Designing a nanobody against a Clostridium phosphotransferase IIA component

A histidine, whose ring can both hydrogen-bond and lie against nonpolar side chains, sits amid a helical patch on the lichenan-specific phosphotransferase enzyme IIA component from Clostridium. That patch is the site for our binder, a nanobody. Every structure and binding effect described here is a computed prediction, not a measurement.

Target sequence: MEETVLNLIMHTGEARMYAAEAISSAKSNDYIKAKKLIQKANEELGYAHNSQSSIIQGEKEKENNEISLLLMHGEDHLMTVMLFIDIAREIVEVYEKFSNI

Starting nanobody: QVQLQESGGGLVQAGGSLRLSCAASGRTSSINEMGWFRQAPGTEREFVAAILWRYEAPYYADSVKGRFTISIDKAKNTVYLQMNSLKPEDTAVYYCAASNGYNLLLSADYWGQGTQVTVSS

Numbering runs sequentially along each chain, not by an antibody scheme. The histidine is target H49, and the starting binder meets it with E33 in CDR1, L52 in CDR2 and Y102 in CDR3. Also in CDR2, R54 forms a salt bridge with target D86, while Y55 lies against target L45, M82, I85 and D86. CDR3 residues N103, L105 and L106 gather around target I56.

Each step edits the binder and is compared with the reference, the best design so far.

Step 1. Computed against the reference, L52F/R54K/A57L is negative for binding. In CDR2, L52 rests against target H49 and M82, R54 pairs with target D86, and A57 grazes target N42 and G46. The variant has no reliable pose, so its new contacts are unknown. Lysine keeps the charge but lacks arginine's broad hydrogen-bonding head, and the other edits add bulk; any could be responsible.

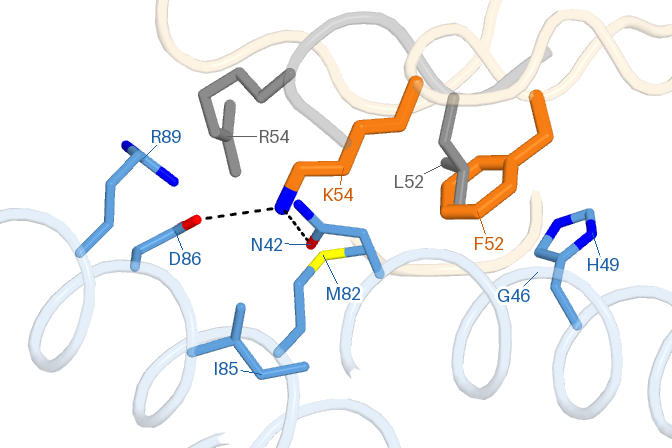
L52F/R54K near target H49, M82 and D86, with old side chains gray, new ones orange and target residues blue. These views use one predicted model apiece and draw its polar contacts as dashes; the text counts only contacts that most of the models share.

Step 2. Within the binder, Y55W/P58T/Y102L increases predicted affinity for the target. W55 gives up the tyrosine's hydrogen bonds to target D86 and the M82 backbone, instead bonding to the N42 backbone and covering L45, G46 and H49. L102 touches target H49, L78 and M79, and its backbone bond moves from H49 to E75. T58 makes no lasting contact, and L52 leaves target M82. The larger ring and the leucine plausibly suit these partly nonpolar surfaces, though neither is tested alone. This becomes the reference.

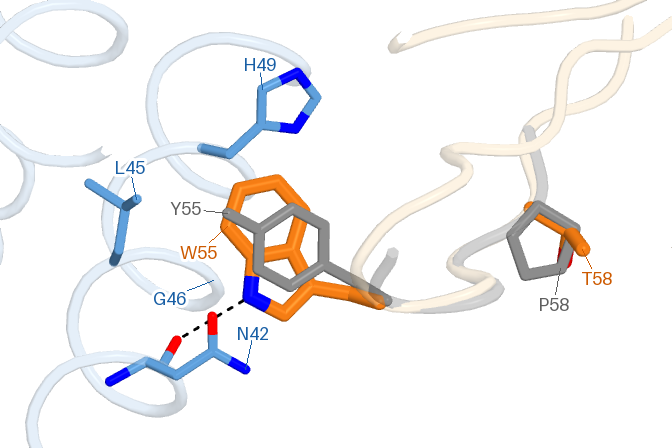
Y55W/P58T near target N42, L45, G46 and H49, with the old binder laid onto the new pose.

Step 3. If N103Y/L104F is engineered into this binder, the target is expected to find it a far looser partner. In the reference's CDR3, N103 hydrogen-bonds to target E75 and L104 lies along target I56 and Q57. No dependable pose emerges, perhaps because the aromatic rings crowd the loop.

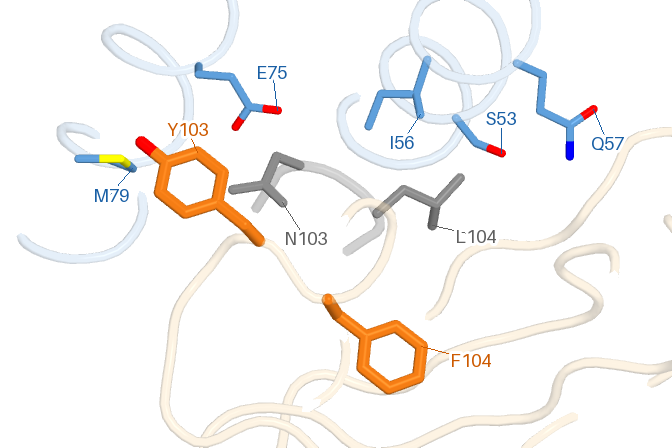
N103Y/L104F near target I56, Q57 and E75.

Step 4. If N32T/L52R is introduced, predicted binding weakens sharply. N32, in CDR1, only brushes target M79 and M82, while L52 leans on target H49. The variant cannot be placed with confidence. A long, charged arginine may suit the histidine's ring less well than leucine does.

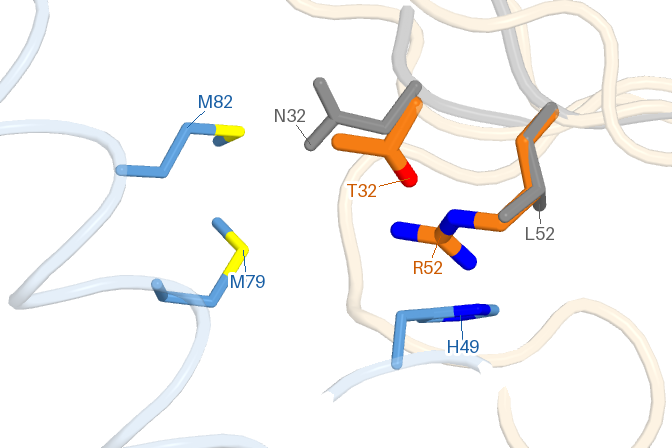
N32T/L52R near target H49, M79 and M82, with the variant laid onto the earlier pose.

Step 5. The binder with L52M/R54M is a much weaker predicted hit than the reference. Methionine keeps position 52 nonpolar, but at 54 it cannot reproduce arginine's salt bridge to target D86 or hydrogen bond to target N42. Those are likely costs, although no trustworthy pose confirms them.

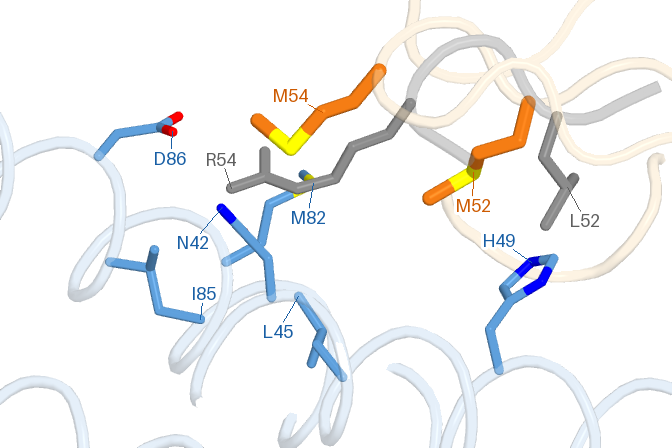
L52M/R54M near target N42, H49 and D86.

Step 6. Computed against the reference, L104W/L106V is strongly negative for binding. Both leucines touch target I56, and L104 also reaches Q57. Enlarging one and shortening the other may spoil that fit, but the resulting pose is too uncertain to tell.

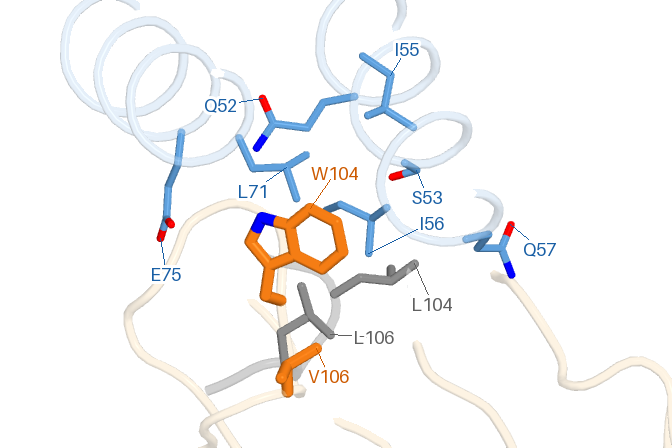
L104W/L106V near target I56 and Q57, with the variant laid onto the earlier pose.

Step 7. The R54K/G101Y/L102F change greatly decreases predicted affinity. It alters the partner of target D86, puts a ring where G101 skims target E75 and M79, and enlarges L102 beside target H49, L78 and M79. No credible pose results. Since tyrosine is accommodated at 102 in the starting design, a ring there is an incomplete explanation.

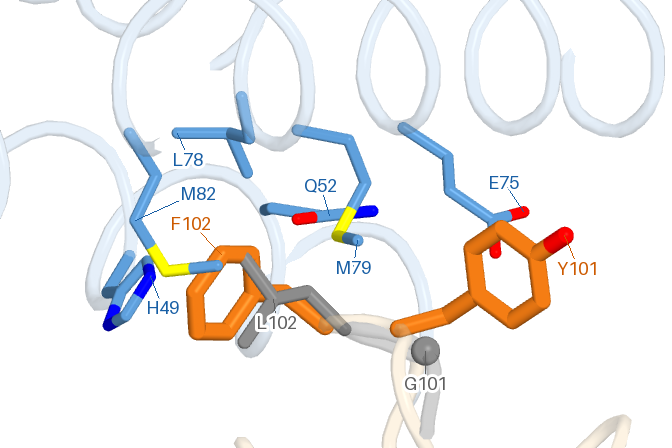
G101Y/L102F near target H49, E75, L78 and M79.

Step 8. With Y59W/N103P engineered in, the target should find the binder a far looser partner, according to the prediction. Y59, in CDR2, rests on target S53, and N103 bonds to target E75. Proline cannot make that side-chain bond and restricts the backbone, while tryptophan needs more room. The binder's placement becomes unreliable.

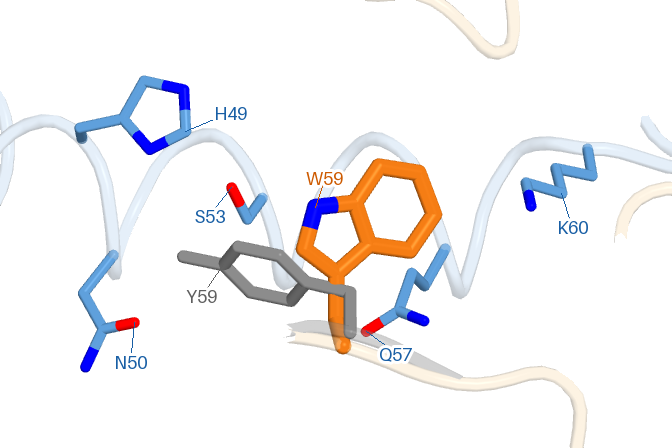
Y59W near target N50 and S53, with the variant laid onto the earlier pose.

Step 9. If Y59Q/L106Q is introduced, predicted binding improves greatly. Q59 hydrogen-bonds to target S53, which tyrosine merely touched. Q106 keeps the leucine's contact with target I56 and adds a hydrogen bond to E75. Elsewhere, the R54 backbone gains a bond to target R89. Glutamine's amide appears to suit these polar neighbours, though the two edits cannot be credited separately. This is the new reference, in which W55 sits against target M82 and I85, and N103 bonds to target H49, Q52 and S53.

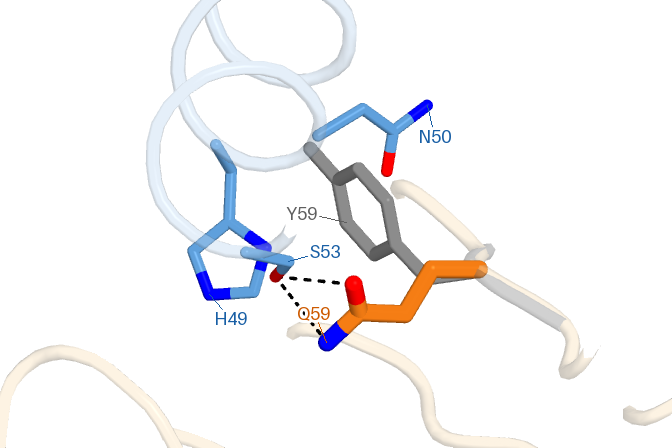
Y59Q near target H49, N50 and S53, with the old binder laid onto the new pose.

Step 10. The binder with A57R/L102G/L105H is a far weaker predicted hit. Glycine removes the side chain covering target E75, M79 and M82, histidine replaces the leucine along target S53, I56 and Q57, and arginine adds bulk near target N42 and G46. Lost nonpolar contact may matter, but there is no firm pose to inspect.

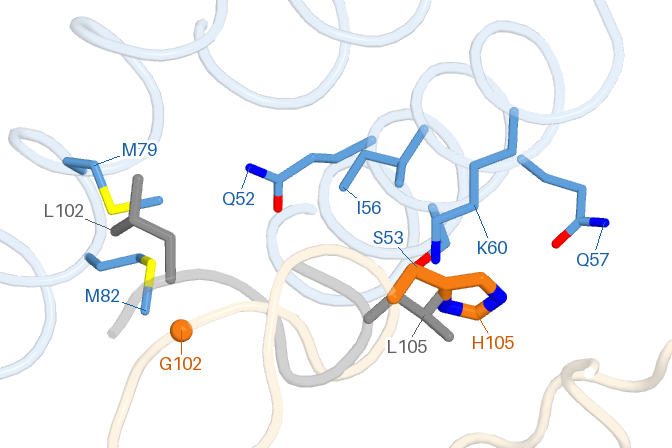
L102G/L105H near target I56, Q57, M79 and M82.

Step 11. Computed against the reference, L52F/L102R/N103A is heavily negative for binding. Phenylalanine adds bulk beside target L45 and H49, arginine brings charge to the target's methionines, and alanine removes the amide that bonds to target H49, Q52 and S53. Each could hurt, and the modelled pose is not dependable.

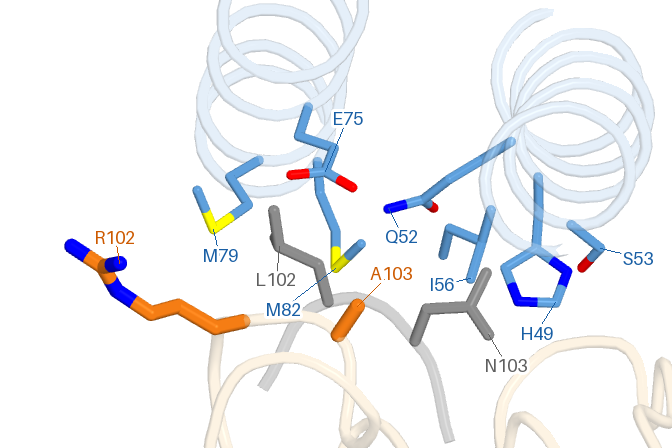
L102R/N103A near target H49, Q52, S53, M79 and M82.

Step 12. Within the binder, Q59S/L102T/N103T decreases predicted affinity by a wide margin. The pose shifts: S59 bonds to target H49 instead of S53, T102 only grazes target E75 and M79, and T103 leaves target H49, Q52 and S53 for E75 and M82. Q106 also loses target I56. New contacts form around target H49, but apparently do not compensate.

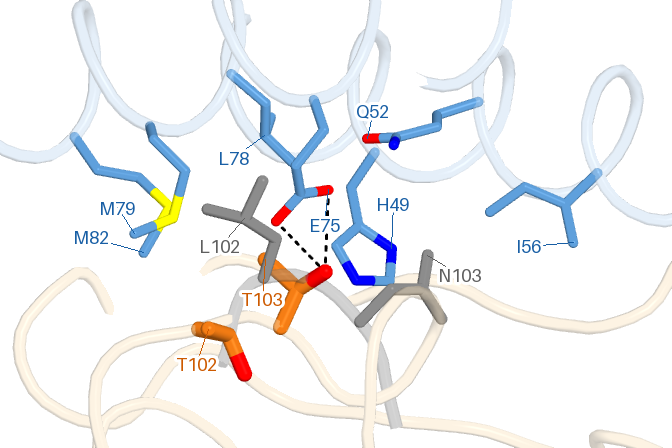
L102T/N103T near target H49, Q52, E75 and M79.

Step 13. If N32R/L105V is engineered in, the target is predicted to find a much looser partner. N32 now lies against target M82, an unpromising neighbour for a charge, and valine has less reach than leucine along target S53, I56 and Q57. Without a settled pose, both explanations remain tentative.

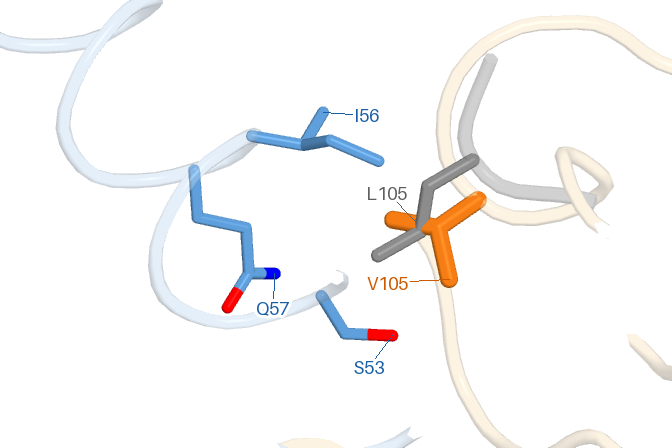
L105V near target S53, I56 and Q57, with the variant laid onto the earlier pose.

Step 14. If N103A/L105V is introduced, binding is expected to weaken greatly. A103 loses the hydrogen bonds to target H49, Q52 and S53 and scarcely reaches I56. V105 keeps target S53 and I56 but loses Q57, and Q106 lets go of target E75. The shorter side chains seem to loosen CDR3's hold on this polar stretch.

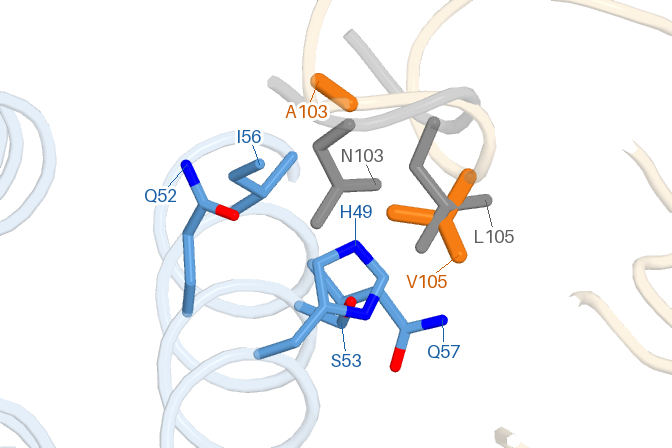
N103A/L105V near target H49, Q52, S53, I56 and Q57.

Step 15. The binder with L102Y/L105M is a far weaker predicted hit than the reference. The restored tyrosine keeps the backbone bond to target H49 and the contacts with M79 and M82, though not E75. M105 retains only a faint touch on target S53. N103 loses target H49 and Q52, even as Q59 gains H49. The loss probably reflects disturbed CDR3 contacts, but either edit could cause it.

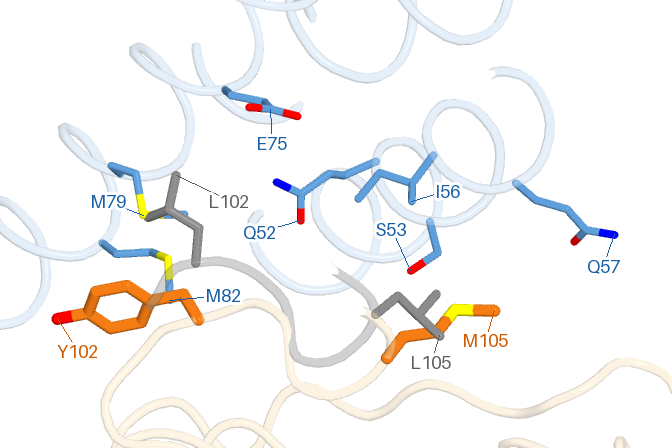
L102Y/L105M near target S53, I56, M79 and M82.

Step 16. Computed against the reference, L52E/R54K is deeply negative for binding. Glutamate puts a charge where leucine meets target L45 and H49, and lysine again replaces the arginine at target D86. No convincing pose is found. Every variant containing R54K has fared worse, but always with other edits present.

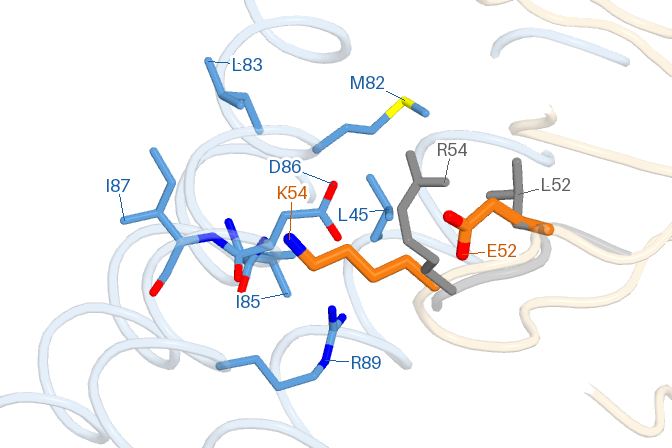
L52E/R54K near target L45, D86 and R89, with the variant laid onto the earlier pose.

Step 17. The R54Q/W55I change sharply decreases predicted affinity. Neutral Q54 loses the salt bridge and merely skims target D86 and R89. I55 keeps target N42 and L45 but loses M82, I85 and D86, including the bond to the M82 backbone. Q59 gains a bond to target H49, which seems too little to replace CDR2's lost grip.

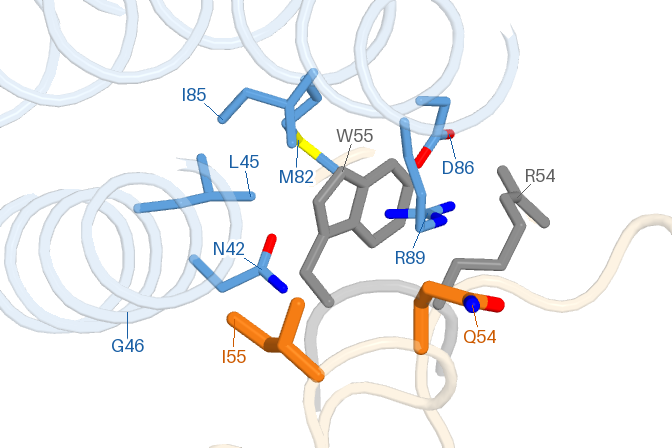
R54Q/W55I near target L45, M82, I85, D86 and R89.

Step 18. If I31T/S99T is engineered in, the target is expected to find the binder a tighter partner. Neither position 31 in CDR1 nor 99 in CDR3 makes lasting target contact before or after, so contacts do not explain the gain. An effect on loop shape is possible. This becomes the reference.

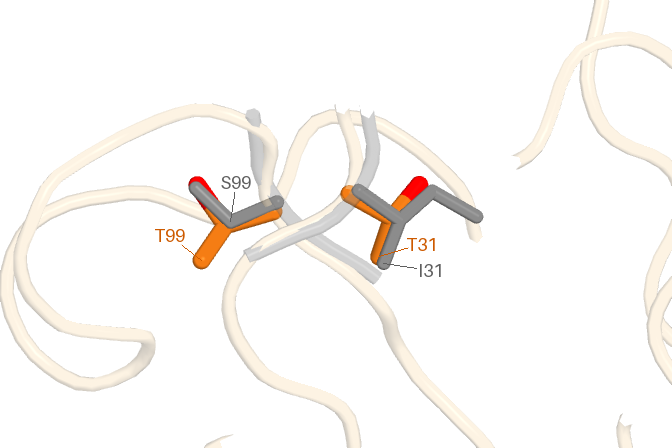
I31T/S99T, with no target residue close enough to be drawn.

Step 19. If W55H/N103H is introduced, predicted binding weakens greatly. H55 keeps target L45, M82 and I85 and bonds to D86, but loses N42. H103 bonds to target H49 and S53 instead of Q52 and S53. Q106 loses its bonds to target Q52 and E75, which may matter, since the histidines themselves preserve much of the interface.

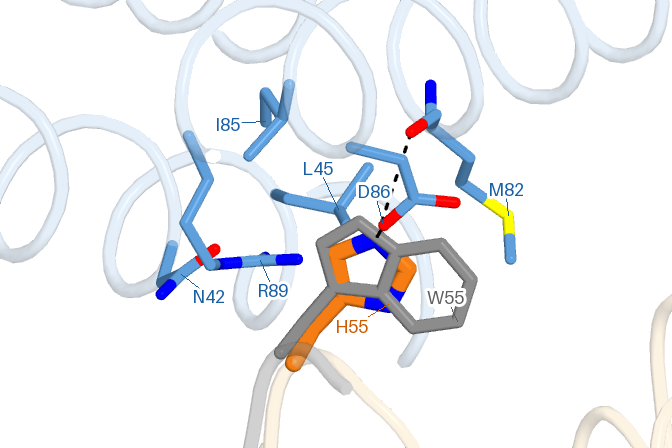
W55H near target N42, L45, M82, I85 and D86.

The best design overall comes from step 18 and carries I31T/Y55W/P58T/Y59Q/S99T/Y102L/L106Q. Its predicted binding is far better than the start's, and its interface is modelled with confidence.

Final nanobody: QVQLQESGGGLVQAGGSLRLSCAASGRTSSTNEMGWFRQAPGTEREFVAAILWRWEATQYADSVKGRFTISIDKAKNTVYLQMNSLKPEDTAVYYCAATNGLNLLQSADYWGQGTQVTVSS

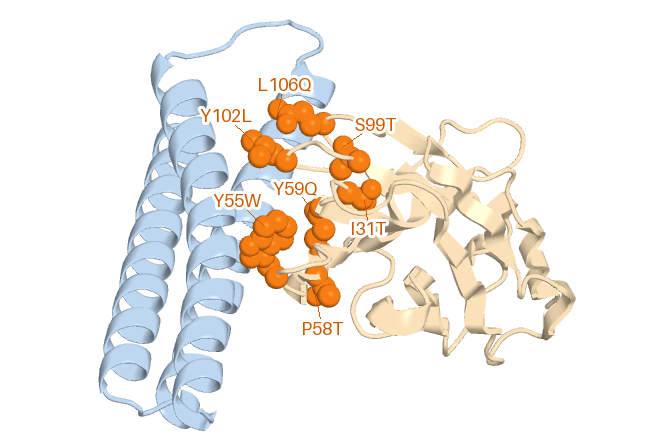
The final complex, with the target pale blue, the binder pale orange and side chains that differ from the start as orange spheres.

What does this target want? In CDR2, the predictions favor leucine at 52 against target H49, arginine at 54 for target D86, and a large aromatic at 55, with tryptophan spanning target N42, L45, M82 and I85. In CDR3, they favor leucine at 102 over target M79 and M82, and leucine at 105 along target S53, I56 and Q57. The polar stretch suits amides: binder Q59 bonds to target S53, N103 to target Q52 and S53, and Q106 to target Q52 and E75.

The predictions disfavor designs that put charge at 32, 52 or 102, replace R54 or N103, shorten 102 or 105, or put aromatic bulk at 104. Because every step combines edits, these preferences describe the combinations tried and do not establish any single residue's contribution.